Substitutions in a minibinder against a YokE-like PH domain protein

An interface that mixes exposed backbone, hydrophobic side chains and charged groups poses an awkward problem: the binder has to cover the greasy parts while replacing the hydrogen bonds that the polar parts made with water. That was the situation on this target, a YokE-like PH domain-containing protein from Nitriliruptor sp. All structures and binding outcomes here were predicted by computer, not measured.

Target sequence: MLRRTSHHLAAEEVLLGTAVGLEIDGRRRQVLLLTDQRVLRVGLRNDVPDELPVAGSRAAFAEVGGILTVSNAAGRLELRGVEPAAAGRVELLLGWHRSRLRSRATEDLRHVRIVPA

Starting binder, 92 residues: SEEEERLLEKLERRIERYREAREEQQELLREEGIVDEDAVEVLEEVQRLYERIIEAYESLTEEQKREVVRRLRNRPPSLQELLRILEEVLRQ

Structure prediction before any mutation:
Amino acid sequence: MLRRTSHHLAAEEVLLGTAVGLEIDGRRRQVLLLTDQRVLRVGLRNDVPDELPVAGSRAAFAEVGGILTVSNAAGRLELRGVEPAAAGRVELLLGWHRSRLRSRATEDLRHVRIVPA
Amino acid sequence: SEEEERLLEKLERRIERYREAREEQQELLREEGIVDEDAVEVLEEVQRLYERIIEAYESLTEEQKREVVRRLRNRPPSLQELLRILEEVLRQ
Repeated sequence: MLRRTSHHLAAEEVLLGTAVGLEIDGRRRQVLLLTDQRVLRVGLRNDVPDELPVAGSRAAFAEVGGILTVSNAAGRLELRGVEPAAAGRVELLLGWHRSRLRSRATEDLRHVRIVPA
Repeated sequence: SEEEERLLEKLERRIERYREAREEQQELLREEGIVDEDAVEVLEEVQRLYERIIEAYESLTEEQKREVVRRLRNRPPSLQELLRILEEVLRQ
């Protein structure tokens, strides 16, 4: 149970997607929150999330270990044990953000399920 | 005042962004059946907050909307703080 997830959200941003996994070096569950402003990684007992701006972020997924990595010039966030479909959505949503074709490009919507990063 | 009008316009745009976010999230959920139960719960929690915010905002009179803007004092609230303010003003 991931308490207080919505408490980390500001009114000026909107949640676009999520992915759930584990700490790379532990067993604690964490959730990655993707908004239109930033990517957050939030744990159960950690009230201070780790974050990256969404601008310039790319996602990568390694099937071994289910490792989702989101990174940009400012840093990186990682989770393990992430479901492939959830990781794919994060990749798709970050691709939409880079292309700025989120709501009106029907062709890109179909292609966005195939992550180019 | 002109400042109030700018802040009202910003608030209106924010409400519209919440409407758009709900639609996008619903499309994503509909397109697949593979969603971790905890991820779905997080999305549904936030969607319920957006719904409450939208409903409260749409129930306000124009004067009540101006009161909301005055309480925000041009600072970024959390999502939950915005909901609390809307519901408080609605009860007035």

Each round modified the best design so far, called the reference, and was compared with it. Substitutions were always in the binder.

Round 1. Glycine went in place of Ala39, a helix 2 residue that only grazed the target's Thr18 and Val20. Modeling suggested that the binder gained affinity, and this became the reference. The backbone of Gly39 hydrogen-bonded to target Thr18, probably because losing the methyl group let the helix approach that strand more closely.

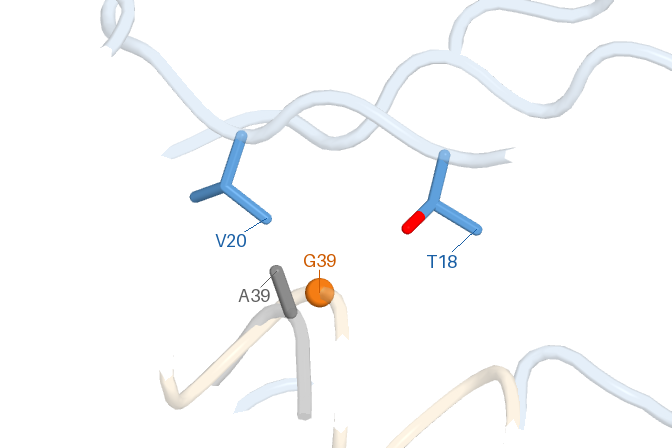
Glycine in place of Ala39 near target Thr18 and Val20, with the old side chain gray, the new one orange and target residues blue. These views use one predicted model apiece and draw its polar contacts as dashes; the text follows the consensus of the predictions, so the two can differ.

Round 2. This round put asparagine in place of the binder's Asp36, methionine in place of Val46 and glutamate in place of Leu49. On the target, Asp36 had contacted Ala86 and the Val20 backbone, Val46 had packed against Leu9 and Leu15, and Leu49 had brushed Ser6. Predicted binding dropped sharply, leaving no reliable pose. Methionine may have crowded the leucines, but no substitution was tested alone.

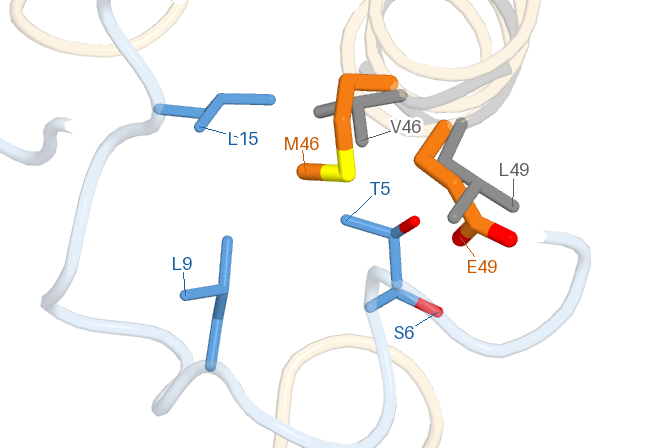
Methionine in place of Val46 and glutamate in place of Leu49, with target Ser6, Leu9 and Leu15.

Round 3. Next came lysine in place of Glu31, isoleucine in place of Val42 and serine in place of Tyr50. Glu31 had no lasting target contact, Val42 rested on target Thr18, and Tyr50 covered target Val14 while hydrogen-bonding to the Leu15 backbone. The computed result was a major setback, with no convincing complex. Serine was a plausible culprit, being too short to do either of the tyrosine's jobs.

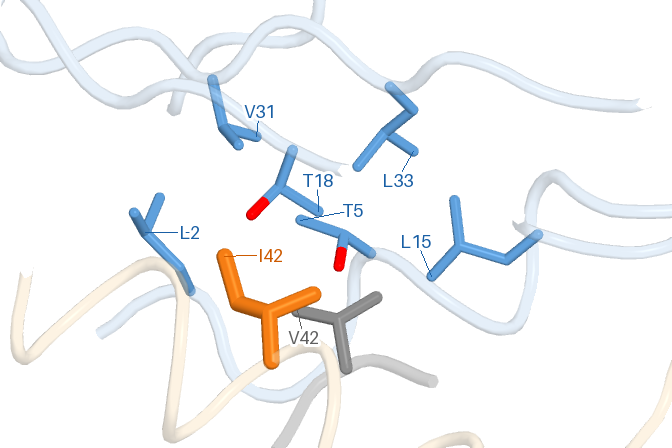
Isoleucine in place of Val42, near target Thr5, Leu15 and Thr18.

Round 4. Helix 1 received asparagine in place of Arg14, methionine in place of Gln25 and tyrosine in place of Leu28. Arg14 had hydrogen-bonded to the target backbone at Ala11 and Glu12, Gln25 had done so at Leu15, and Leu28 had grazed target Arg89. In the model the combination helped binding, and it became the reference. Met25 packed against target Leu15 and Tyr28 against Arg89, whose flat guanidinium group can suit an aromatic ring. Asn14 made little contact, but the binder's Arg17 gained a hydrogen bond to the target's Glu12 backbone.

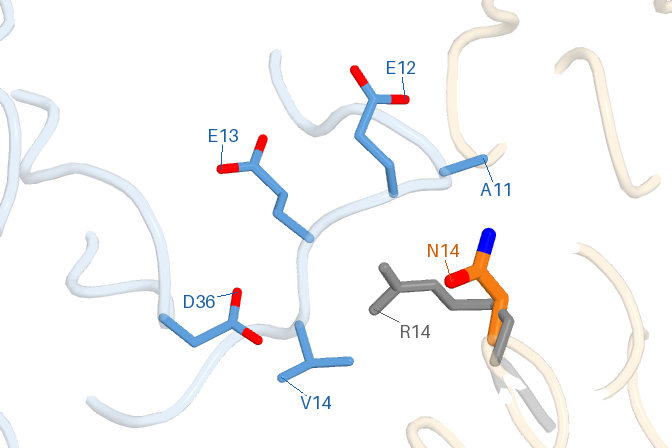
Asparagine in place of Arg14, beside target Ala11, Glu12 and Val14.

Round 5. Arginine went back in place of Asn14, which had only skimmed target Ala11 and Glu12. The model suggested that this hindered recognition of the target. Arg14 recovered its hydrogen bonds to their backbone, but the binder's Arg17 lost its bond to Glu12. The two arginines may have competed for one loop, which would explain the preference for asparagine.

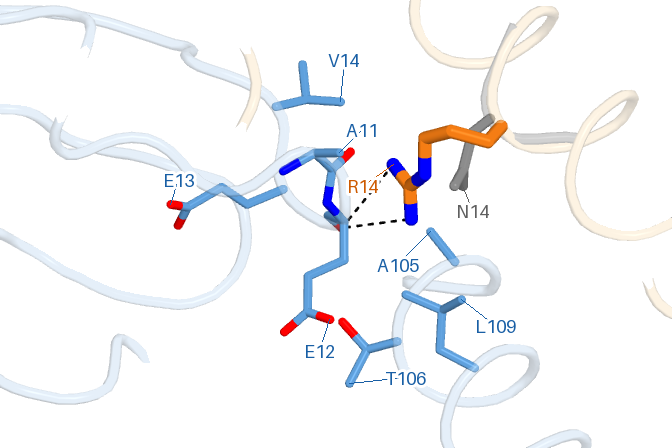
Arginine in place of Asn14, overlaid near target Ala11 and Glu12.

Round 6. Asparagine was tried in place of Met25, which lay against target Leu15. Predicted binding remained comparable, so the reference stayed. Asn25 hydrogen-bonded to the target's Leu15 backbone and Arg89, while the binder's Leu43 lost its packing against target Gly17 and Thr18. The polar gains apparently balanced the lost packing.

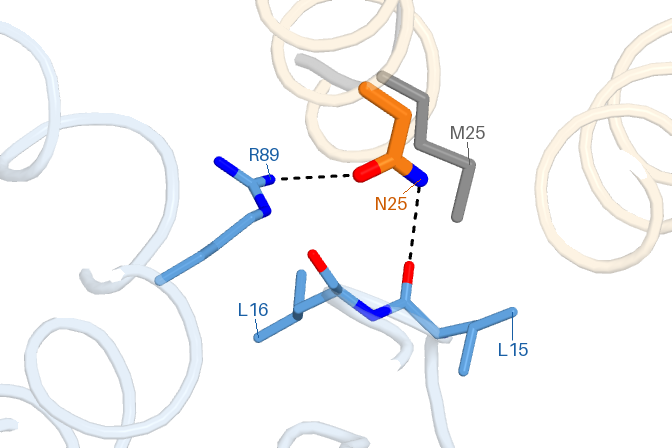
Asparagine in place of Met25, with target Leu15, Leu16 and Arg89.

Round 7. The substitutions were glutamate in place of Tyr18, histidine in place of Tyr28, valine in place of Leu43 and tyrosine in place of Ser78. On the target, Tyr18 had engaged Val14 and the Ala11 backbone, Tyr28 had met Arg89, Leu43 had covered Leu15, Gly17 and Thr18, and Ser78 had brushed the stretch around Leu9. Modeling suggested a large loss of affinity. The binder adopted a different pose, with Glu18 salt-bridged to target Arg89 and Val43 moved toward Val20, while His28 and Tyr78 found no stable partner. The new charge pair apparently could not replace the original fit.

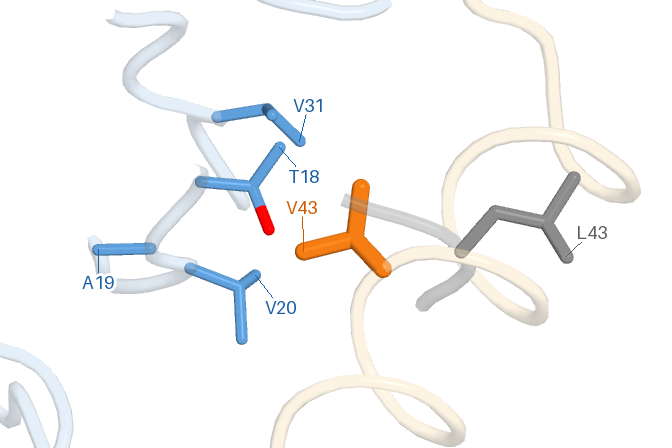
Valine in place of Leu43, overlaid near target Thr18, Ala19, Val20 and Val31.

Round 8. This variant had leucine in place of Ala21, alanine in place of Val46, asparagine in place of Pro77 and phenylalanine in place of Leu79. Ala21 had sat on target Val14, and Val46 on Leu9 and Leu15. Pro77 and Leu79 had packed against target Ala11 and Leu9 respectively, also pairing backbone to backbone with them. Expected binding fell steeply, and no dependable pose emerged. Resizing several fitted side chains at once probably spoiled the match in shape.

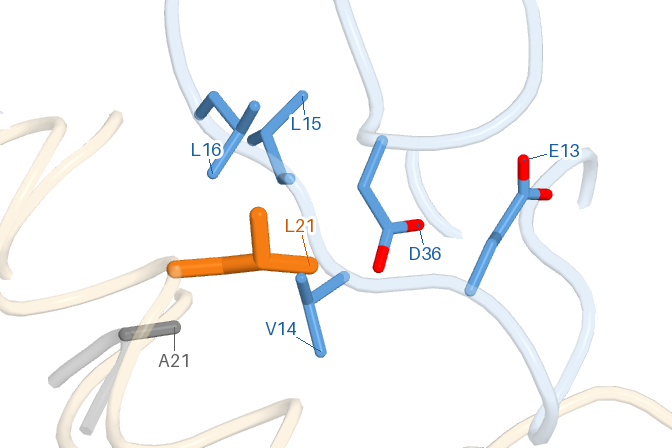
Leucine in place of Ala21, overlaid near target Val14, Leu15 and Leu16.

Round 9. Arginine went in place of Ile53, a helix 2 residue with no persistent target contact. The prediction was a severe setback, without a trustworthy pose. Interface contacts did not explain it, though a charge here may have disturbed the binder's own hydrophobic packing.

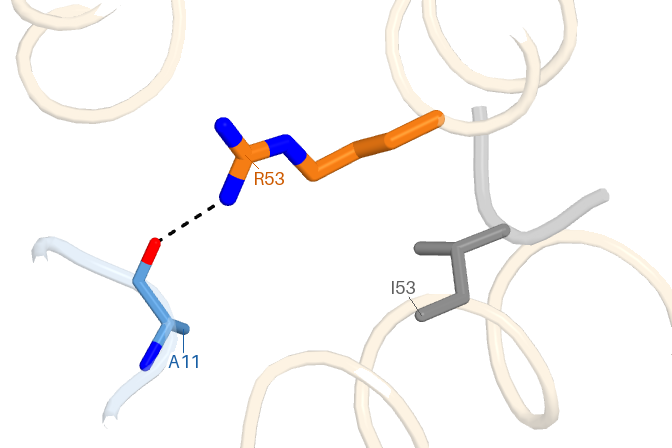
Arginine in place of Ile53, with target Ala11.

Round 10. Lysine went in place of Ala21, glutamine in place of Met25, serine in place of Val35 and glycine in place of Leu49. The old residues had touched target Val14, Leu15, Glu83 and, faintly, Ser6, in that order. The set badly hurt modeled binding and gave no credible complex. Lysine may have fitted poorly over Val14, and glycine could have loosened helix 2, but the causes were not separated.

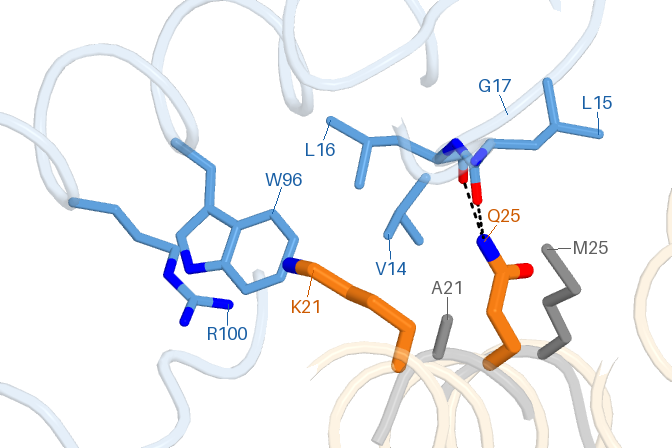
Lysine in place of Ala21 and glutamine in place of Met25, near target Val14, Leu15 and Leu16.

Round 11. The only substitution was arginine in place of Tyr18, which had packed against target Val14 and hydrogen-bonded to the Ala11 backbone. The model suggested that recognition was greatly hindered, and it could not place the binder confidently. Arginine can donate hydrogen bonds, but it probably could not reproduce a rigid ring that covered the valine while positioning a hydroxyl.

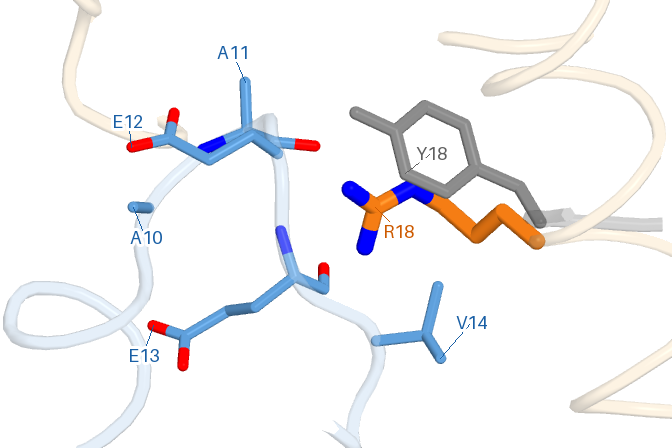
Arginine in place of Tyr18, overlaid near target Ala11 and Val14.

Round 12. This round combined glutamine in place of Glu24, asparagine in place of Met25, proline in place of Gln80 and histidine in place of Leu82. Glu24 had no regular partner, Met25 lay on target Leu15, Gln80 hydrogen-bonded to target Ser6 and His7, and Leu82 met target Ala11. Predicted binding improved, giving a new reference. Gln24 grazed target Leu16 and Arg89, Asn25 repeated its round 6 hydrogen bonds, Pro80 packed against Ser6 and His7, and His82 kept the Ala11 contact. The binder's Asn14 also bonded to the Ala11 backbone. Since Asn25 alone had been neutral, the gain presumably needed at least one of the others, perhaps proline stiffening the start of helix 4.

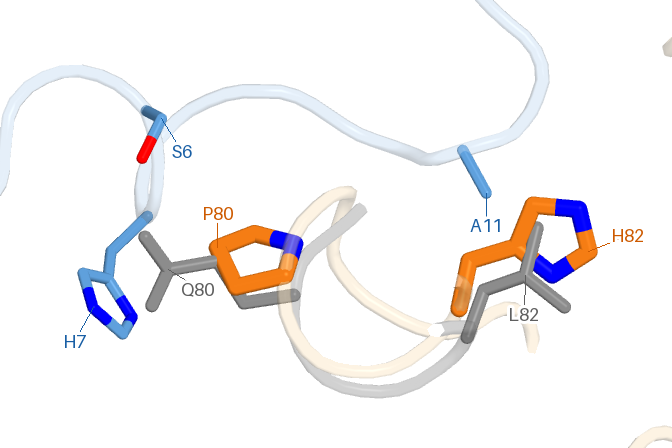
Proline in place of Gln80 and histidine in place of Leu82, with target Ser6, His7 and Ala11.

Round 13. Helix 1 took serine in place of Arg13, aspartate in place of Glu16 and phenylalanine in place of Tyr18. Of these, only Tyr18 had held the target steadily, at Ala11 and Val14. Modeling suggested that the binder lost much of its affinity, with no reliable pose. The missing hydroxyl may have mattered, although serine and aspartate could also have weakened the helix.

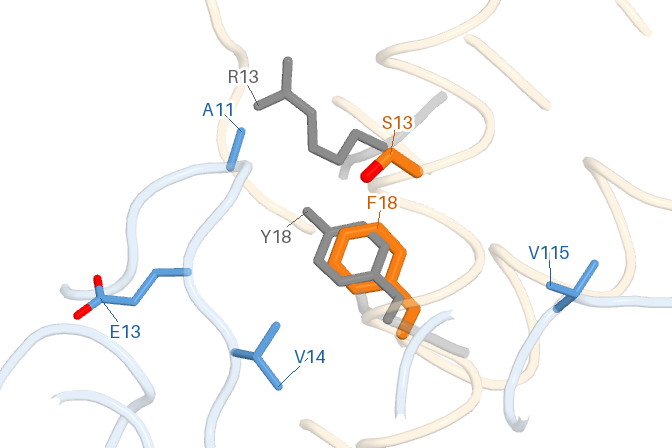
Phenylalanine in place of Tyr18 and serine in place of Arg13, near target Ala11, Glu13 and Val14.

Round 14. Leucine went in place of Tyr28, alanine in place of Gly39 and glutamate in place of Pro80, which had contacted the target at Arg89, at Thr18, and at Ser6 and His7, respectively. Computed binding dropped heavily and the pose shifted. Glu80 hydrogen-bonded to Ser6 and His7, but Leu28 only grazed Arg89, Ala39 lacked the Thr18 bond, and the binder's Asn14 and Asn25 lost their hydrogen bonds. Consistent with round 1, the restored methyl may have contributed.

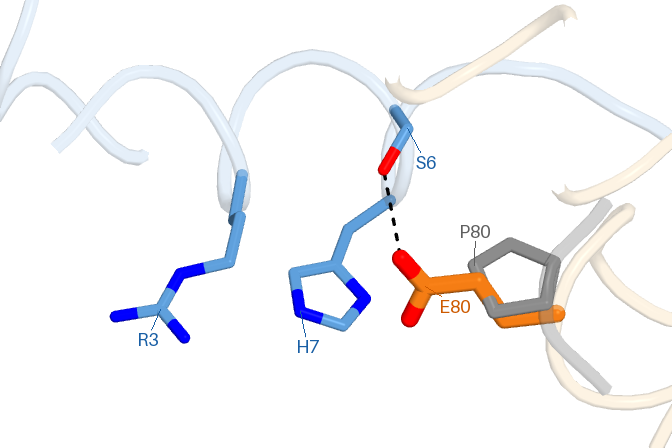
Glutamate in place of Pro80, with target Arg3, Ser6 and His7.

Round 15. Lysine was put in place of Pro76, a loop residue without a steady target contact. The change was predicted to be neutral and was not kept. Lys76 found no partner either, and the loss of packing between the binder's Pro77 and target Ala11 seemed to cost little.

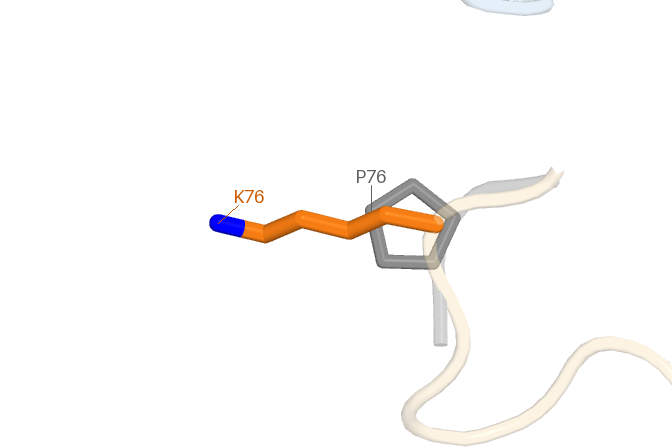
Lysine in place of Pro76, with no target residue near enough to draw.

Round 16. Threonine went in place of Asn14, serine in place of Arg17 and asparagine in place of Tyr50. These had hydrogen-bonded to the target backbone at Ala11, Glu12 and Leu15, respectively. Arg17 had also salt-bridged to the target's Asp36, and Tyr50 had covered its Val14. The combination greatly hurt predicted binding, leaving the pose unresolved. The shorter side chains at 17 and 50 probably could not reach those partners.

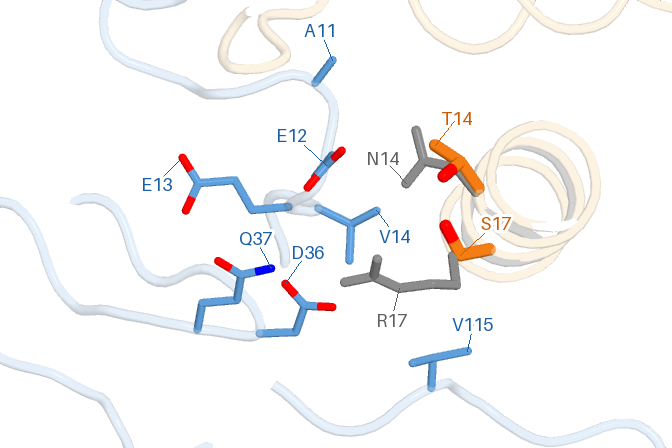
Serine in place of Arg17 and threonine in place of Asn14, overlaid near target Ala11, Glu12 and Asp36.

Round 17. The substitutions were tyrosine in place of Glu16, isoleucine in place of Val35, alanine in place of Asp38 and methionine in place of Ser78. Glu16 had no stable contact, Val35 met target Glu83, and Ser78 brushed the stretch around target Leu9. Asp38 salt-bridged to target Arg29 and packed against Leu2 and Val20. The model suggested far poorer recognition, in a different pose. Ala38 landed on target Arg3 and Thr5 and Met78 on Trp96, while Ile35 made only glancing contacts and Tyr16 no steady ones. Losing the salt bridge may have helped dislodge the binder.

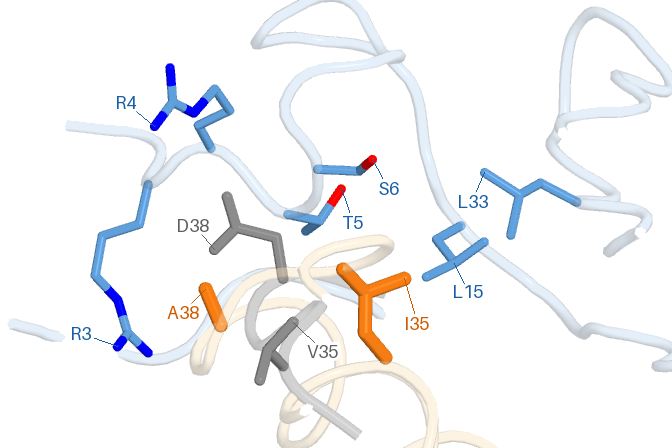
Alanine in place of Asp38 and isoleucine in place of Val35, overlaid near target Arg3, Thr5 and Leu15.

The best design overall came from round 12 and carried the substitutions of rounds 1, 4 and 12. Its predicted binding was far better than that of the starting binder, and its interface was modeled with confidence.

Final binder: SEEEERLLEKLERNIERYREAREQNQEYLREEGIVDEDGVEVLEEVQRLYERIIEAYESLTEEQKREVVRRLRNRPPSLPEHLRILEEVLRQ

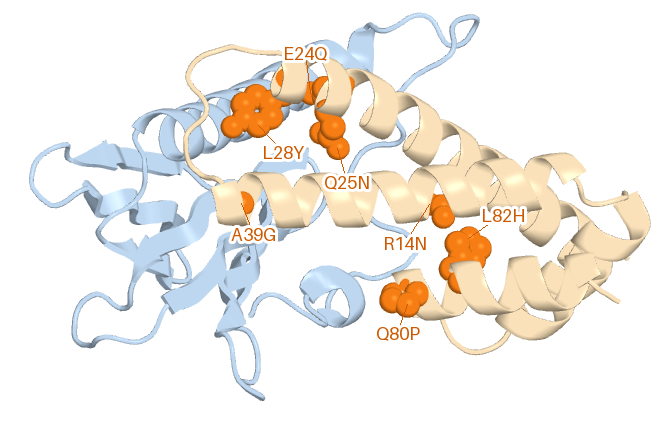
The final complex, with the target pale blue, the binder pale orange and side chains that differ from the start as orange spheres.

The predictions favored a binder that hydrogen-bonded to the target's exposed backbone from Leu9 to Val20 while covering the hydrophobic side chains there. Single substitutions gave the clearest evidence on the binder's side: glycine over alanine at 39, asparagine over arginine at 14, tyrosine over arginine at 18 and isoleucine over arginine at 53. Position 25 accepted methionine or asparagine, and 76 tolerated lysine.

Other preferences rested on contacts and combined substitutions, so they were less certain. The favored binder had a small Ala21 and an aromatic Tyr50 over target Val14, aliphatic Val42, Leu43 and Val46 along helix 2, and backbone pairing through Pro77 and Leu79, followed by Pro80. Its Arg17 and Asp38 complemented the target's Asp36 and Arg29, and its Tyr28 lay against target Arg89. The predictions argued against adding bulk at 39, putting arginine at 14, 18 or 53, or shortening several side chains that reached the target's backbone at once.